The target is the polysaccharide biosynthesis domain-containing protein of Rhodosorus marinus.

Target sequence: MGSGKGGIIRGNAKKMADMENYENAEGLEMSWATEAMGFADRHWDLLTGLQDAKKMKVTSADAELYAAFRAAFPDLNVNVIDEEQMKSKEGKAKWRAFLDGFVKRYVEDDFNFGTLLRVDSSGKYEESNTTLVPRGQFYVIEIARNLEGFNVEL

Starting minibinder: DRVEILYREMKRNFWDLIDEFRDWLYNPDDDTERDFRRELYEFLYRWFERHFGDEIPFSDFREVYDDFWDYLRWERRVYYLIRRFRR

A model of the two together, with the target as the first chain:
């Protein structure tokens, strides 16, 4: 009965589709903020409920995404994110090329949604320890955190 | 545990105040914030008293409420970030 330990982090596609039916731009943006907070809550529940984070699946293509990620970013520190480097002109360009050229074909439904990423993988979700990134960037970083052992003690 | 249940239930019952929350997001001045925070406290305390008043001490309610208020303030900042992120 060990079938629940490697759960996939799921976005709420039905709720997001309902949000897209709103005509009011501010109401739509509020709904996206609420979903971003809820997604972080669900991810935290999965992380704190796991006995072996290295076996946690984030997508159906974790192995392929991880191999591609480390080929493109062999030395990038996923334990503690260097936000200044990531948000720099060079950092943004490299991430955009990687995400558009490779990650997008493996993660189709919510690739571009704004997603809260913990900056320090040893910390919890809180305002001082998060940054907003594209959902695809969240996926590859959290896959690497799982496989490289940074999510184990949560 | 009862504290975690209380926090989760505050999030669920907060939706009864969705219009007040929206007004606060759109008008983040001190008066609007004070009014929203007061209405939120009164609503959640009345709900807490009805459902958990015999089981959970007031000090735990107050701690969970303060954490929930910080969560809502954080959600407001995420709202502003998402507006910029879409550009």
């Amino acid at each position: 009965m060990g079938s629940g330990k490697g759960g996939i982090i799921r976005g709420n596609a039905k709720k997001m589709a309902d949000m897209e039916n709103y005509e009011n731009a501010e109401g739509l943006e509020m709904s996206w903020a609420t979903e971003a907070m809820g997604f972080a809550d669900r991810h935290w529940d999965l992380l704190t409920g796991l006995q072996d984070a290295k076996k946690m699946k984030v997508t159906s293509a974790d192995a392929e995404l991880y191999a591609a990620f480390r080929a493109a970013f062999p030395d990038l520190n996923v334990n503690v994110i260097d936000e200044e480097q990531m948000k720099s002109k060079e950092g943004k360009a490299k991430w955009r090329a990687f995400l558009d050229g490779f990650v997008k074909r493996y993660v189709e439904d919510d690739f571009n949604f704004g997603t809260l990423l913990r900056v320090d993988s040893s910390g919890k979700y809180e305002e001082s320890n998060t940054t907003l990134v594209p959902r695809g960037q969240f996926y590859v970083i959290e896959i690497a955190r799982n496989l490289e052992g940074f999510n184990v003690e949560l | 545990d009862r504290v975690e249940i209380l926090y989760r239930e505050m999030k669920r019952n907060f939706w009864d105040l969705i219009d007040e929350f929206r007004d606060w997001l759109y008008n983040p001045d001190d008066d609007t914030e004070r009014d929203f925070r007061r209405e939120l406290y009164e609503f959640l305390y009345r709900w807490f008293e009805r459902h958990f008043g015999d089981e959970i001490p007031f000090s735990d309610f107050r701690e969970v409420y303060d954490d929930f208020w910080d969560y809502l303030r954080w959600e407001r900042r995420v709202y502003y970030l998402i507006r910029r992120f879409r550009r």

All structures and outcomes here are computed predictions rather than laboratory measurements.

The first variant, with binder mutations K11->N, W74->D and F85->L, is a far poorer predicted binder than its parent, the starting design. Before mutation, K11 on helix 1 forms a salt bridge with target D41. On helix 4, W74 rests against target M37, L116 and the Y125–E127 loop, while F85 covers target L132–P134. A carboxylate probably suits the partly nonpolar site of W74 badly, but the variant cannot be placed reliably, so the cause is uncertain.

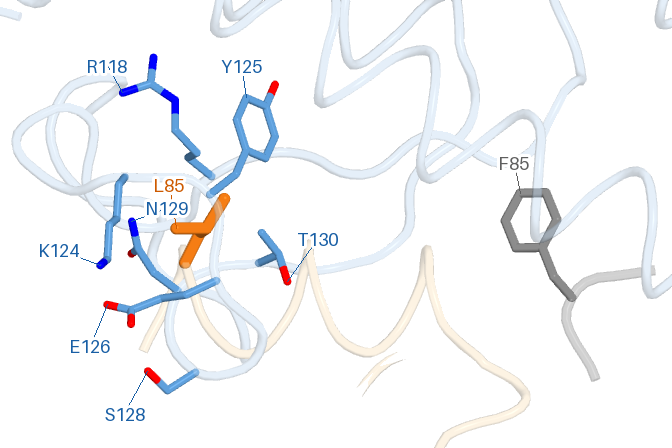
F85->L overlaid on the parent's pose, with target K124, Y125 and E126; the old side chain is gray, the new one orange and the target's residues blue. In every panel, a dashed line is a polar contact in that particular model; the text counts only contacts that most of the models share.

Combining W74->L, R77->K and V78->A also gives a much poorer predicted binder. In the parent, R77 pairs with target E127, and V78 sits against target A33, M37 and L116. Alanine may leave that hydrophobic patch underfilled, although no dependable complex emerges to separate the three effects.

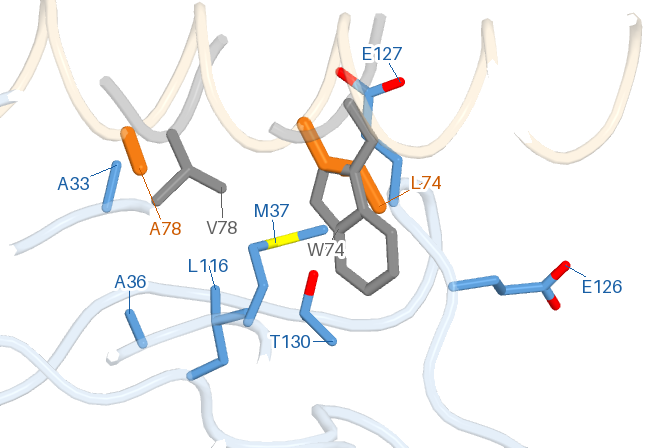
W74->L and V78->A overlaid on the parent's pose, with target A33, M37, L116 and E127.

With F21->N, Y71->F and R86->I, predicted binding is again far poorer. The parent's F21 touches target M30, its R86 lies against target W32, and its Y71 meets target M37 while hydrogen bonding to D41. Phenylalanine lacks the hydroxyl for that bond, and asparagine offers methionine little nonpolar surface. Either could matter, but the variant's placement is unresolved.

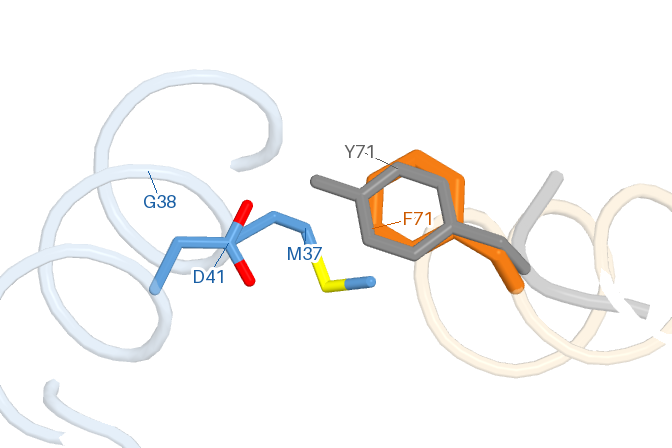
Y71->F overlaid on the parent's pose, with target M37, G38 and D41.

The mutations K11->R, F21->Y and F85->Y yield a far poorer predicted binder, with no well-defined position on the target. Each preserves charge or aromatic character, so the old contacts do not readily explain the loss. The added hydroxyls may be unwelcome beside target M30 and L132.

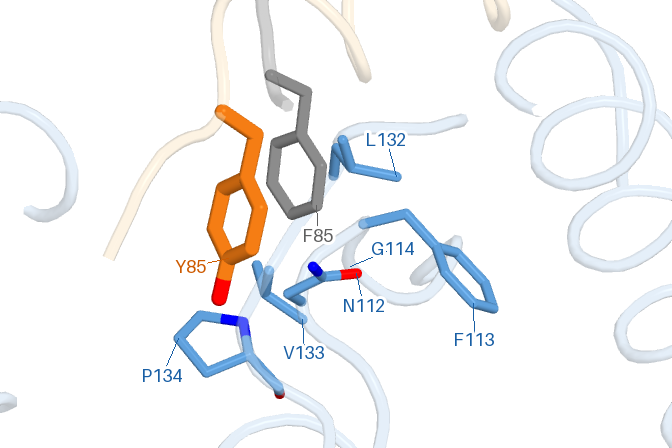
F85->Y with target G114, L132, V133 and P134.

A variant carrying Y26->R, E75->F and R86->L is a better predicted binder and becomes the parent. Binder E75 previously hydrogen bonded to target T34, whereas F75 spreads across target M30, A33 and M37, a nonpolar helix face that plausibly prefers a ring to a charge. On helix 2, R26 replaces the tyrosine's packing with a salt bridge to target E26, and binder R22 joins it. Binder L86 keeps the contact with target W32. Together the mutations gain despite the loss of the hydrogen bond between binder Y71 and target D41.

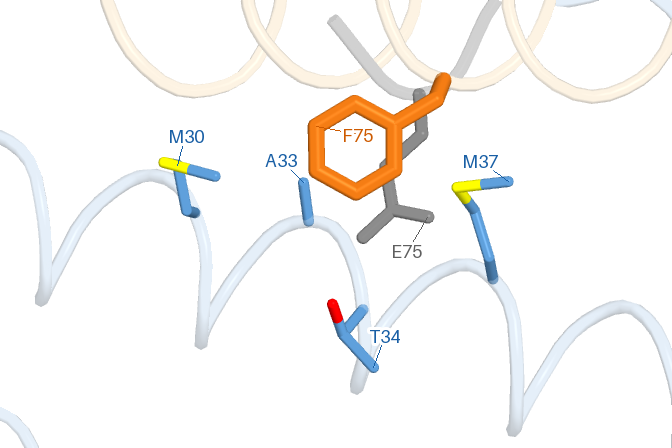
E75->F with target M30, A33, T34 and M37.

Introducing W15->F, R22->K and F75->N makes a far poorer predicted binder. The parent's W15 and F75 both touch target M30, and its R22 pairs with target E26. Shrinking one ring and replacing the other with an amide probably strips hydrophobic cover from the target helix, though the new contacts cannot be established.

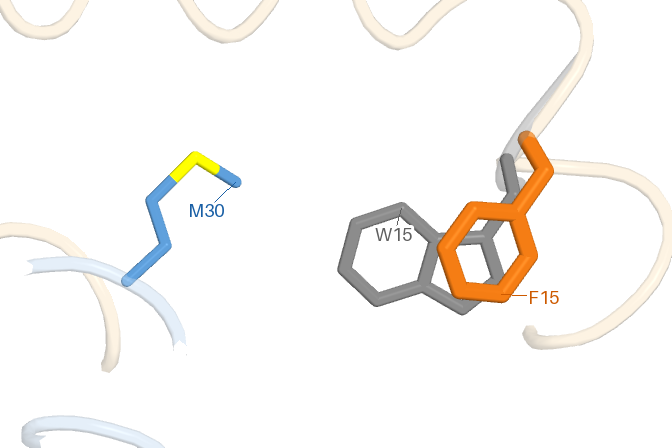
W15->F overlaid on the parent's pose, with target M30.

Next, R22->K, V78->L and Y79->E produce a much poorer predicted binder, which docks differently. Binder K22 touches target L28 instead of pairing with E26, and L78 reaches target L132 as well as the valine's partners. Where Y79 lay across target E29 and M30, E79 hydrogen bonds to target S31 and touches A33. Extra bulk at binder position 78, or an acid near target E29, could drive the rearrangement.

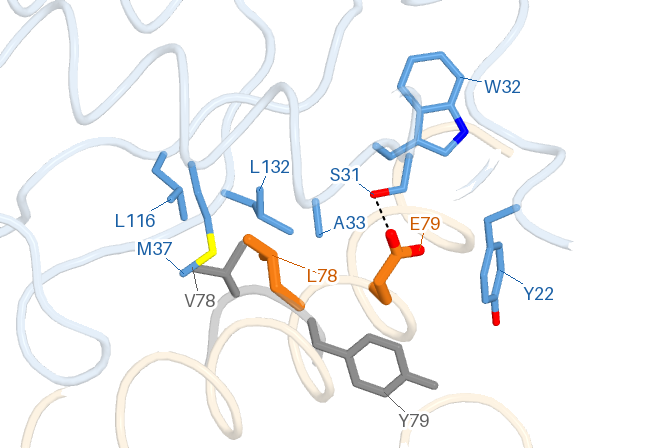
V78->L and Y79->E with target S31, A33, M37, L116 and L132.

The variant with W74->Y, I82->W and R83->K is a poorer predicted binder. Its Y74 loses the tryptophan's contacts with target A40 and L116 and the hydrogen bond to T130, while K83 only grazes target E29, the arginine's salt-bridge partner. Binder W82 adds contacts with target F113 and G114 and a hydrogen bond to the W32 backbone. The binder shifts, however, suggesting that this larger ring fits at a cost elsewhere.

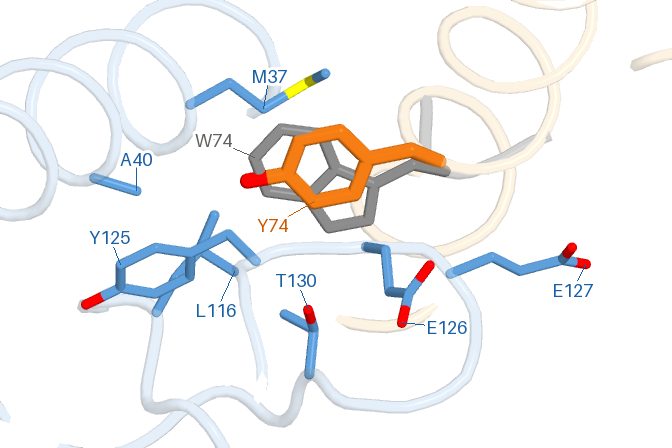
W74->Y with target M37, L116 and Y125–E127, the parent overlaid on the new pose.

Predicted binding is far poorer after F21->L, F75->S and V78->L. All three binder positions face the target's M30–M37 helix in the parent. Serine cannot supply the broad nonpolar surface of F75, and leucine may crowd the site of V78, but without a trustworthy complex both remain inferences.

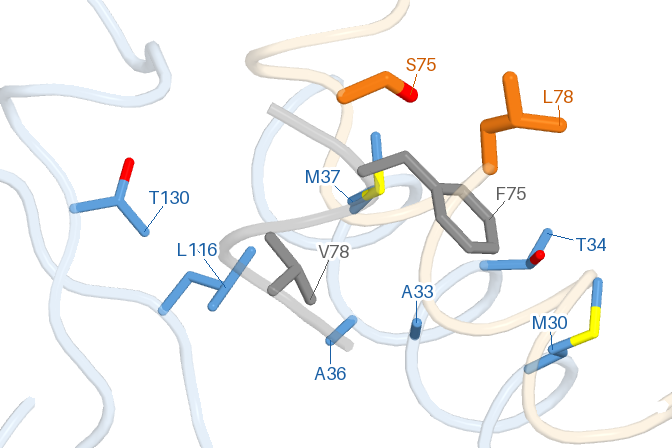
V78->L and F75->S overlaid on the parent's pose, with target M30, A33, M37 and L116.

Together, F21->Y, R73->Y and Y79->K give a poorer predicted binder. Binder K79 gains a salt bridge to target E29 and still touches M30. However, Y73 loses the arginine's salt bridge to target E127, Y21 scarcely reaches target M30, and binder R22 no longer pairs with target E26. The new charge pair apparently does not repay these losses.

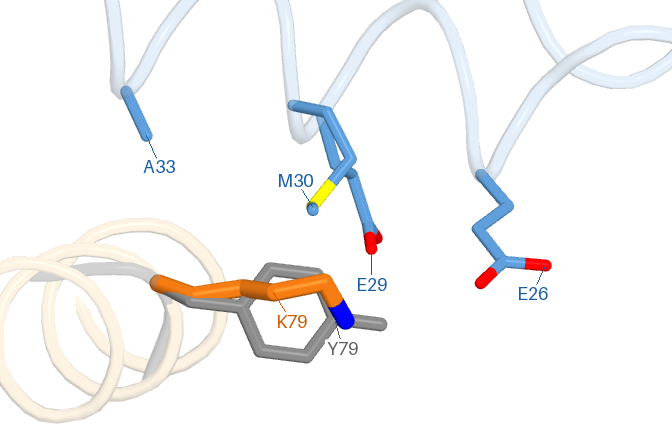
Y79->K with target E26, E29, M30 and A33.

The combination F75->L, R77->Q and I82->L is a far poorer predicted binder, and its docking is uncertain. Glutamine removes the charge with which binder R77 pairs with target E83. The leucines remain hydrophobic, but may not reproduce the fit of F75 against target M30 and M37, or of I82 against target W32, A33 and L132.

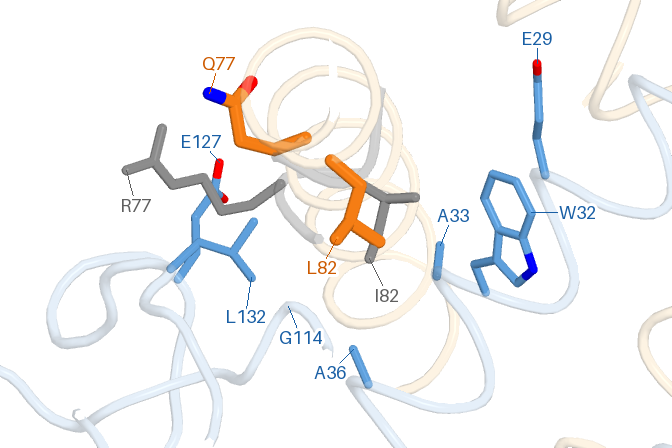
I82->L and R77->Q with target W32, A33, E127 and L132.

From I18->P, W74->L and L81->M comes a better predicted binder, and all three mutations are carried forward. Binder L74 keeps contact with target M37, Y125–E127 and T130 but gives up A40, L116 and the T130 hydrogen bond. Binder M81 retains target T131 and L132 while leaving T130, and P18, in a loop, makes no lasting contact. Elsewhere, binder Y71 regains its hydrogen bond to target D41 and L86 reaches target L28, although F21 leaves target M30. The helices may settle more favorably as a whole. Since W74->L also appeared in a much poorer variant, its effect or the earlier loss probably depends on the accompanying residues.

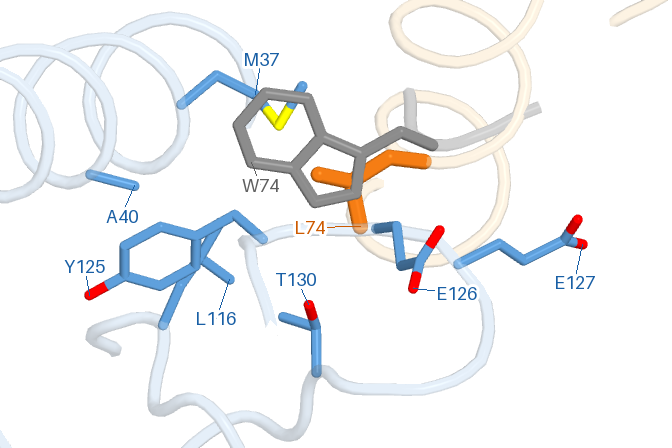
W74->L with target M37, A40, L116, Y125–E127 and T130.

Against this parent, R8->H, V78->I and Y79->V make a much poorer predicted binder. Binder H8 loses only a marginal contact with target D45, and I78 keeps the valine's partners. V79, however, surrenders the tyrosine's hydrogen bond to target E29 and most of its packing. Hydrogen bonds from binder Y71 to target D41 and from R77 to the target E127 backbone also disappear, suggesting that helix 4 sits less well.

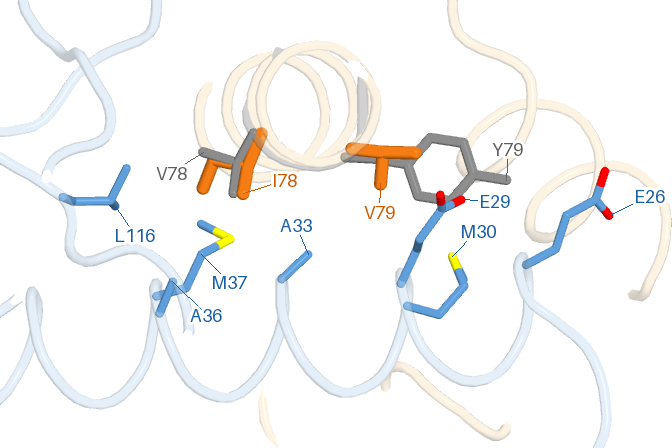
V78->I and Y79->V with target E29, M30, A33, M37 and L116.

With R22->L, R77->K and F85->E, the variant is a better predicted binder and replaces the parent. Binder R22 had come to merely brush target M30, whereas L22 lies against it, a plausible hydrophobic gain. Binder K77 preserves the hydrogen bonds to the target backbone at E127 and T130, and position 85 has no stable contact before or after. Binder L86 loses target L28. No single mutation can be credited.

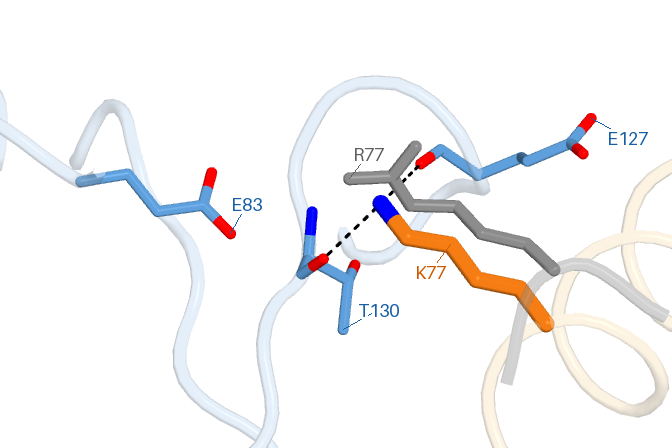
R77->K with target E83, E127 and T130.

Applying K11->L, L22->F and L86->I leaves a far poorer predicted binder in a shifted position. Binder L11 cannot form the salt bridge to target D41, and I86 keeps target W32 but loses E29. Binder F22 still meets target M30, now joined by binder F14, so the lost charge pair or the β-branched isoleucine may be the likelier cause.

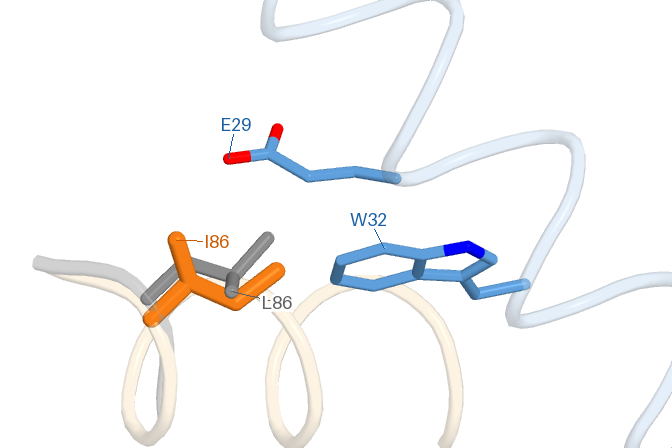
L86->I with target E29 and W32, the parent overlaid on the new pose.

The best design carries I18->P, R22->L, Y26->R, W74->L, E75->F, R77->K, L81->M, F85->E and R86->L. It is a far better predicted binder than the starting design, with a confidently modelled interface.

Final sequence: DRVEILYREMKRNFWDLPDEFLDWLRNPDDDTERDFRRELYEFLYRWFERHFGDEIPFSDFREVYDDFWDYLRLFRKVYYMIRRELR

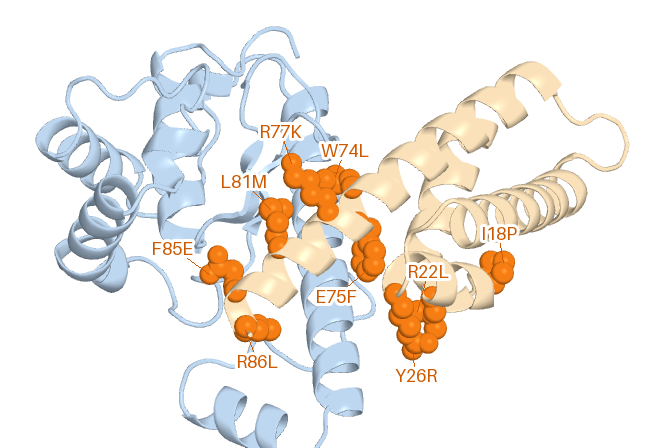
The final complex, with the target pale blue, the binder pale orange and side chains that differ from the start as orange spheres.

The predictions favor hydrophobic cover over target M30, W32, A33, M37, L116 and L132. Binder helix 4 supplies most of it through L74, F75, V78, Y79, M81, I82 and L86, while W15, L22 and L25 gather around target M30. At the acidic rim they favor basic side chains, with binder R8, K11, R26, R73 and R87 pairing with target D45, D41, E26, E127 and E29, respectively. Hydrogen bond donors also fit, with binder Y71 reaching target D41 and K77 the target backbone.

Because mutations come in groups, the cautions are associations. The predictions disfavor every variant that replaces binder K11, F21, V78, Y79 or I82, even with a similar residue, and every one that exchanges F75 for something smaller or polar. They favor preserving side-chain shape in the hydrophobic center and keeping positive charge around it.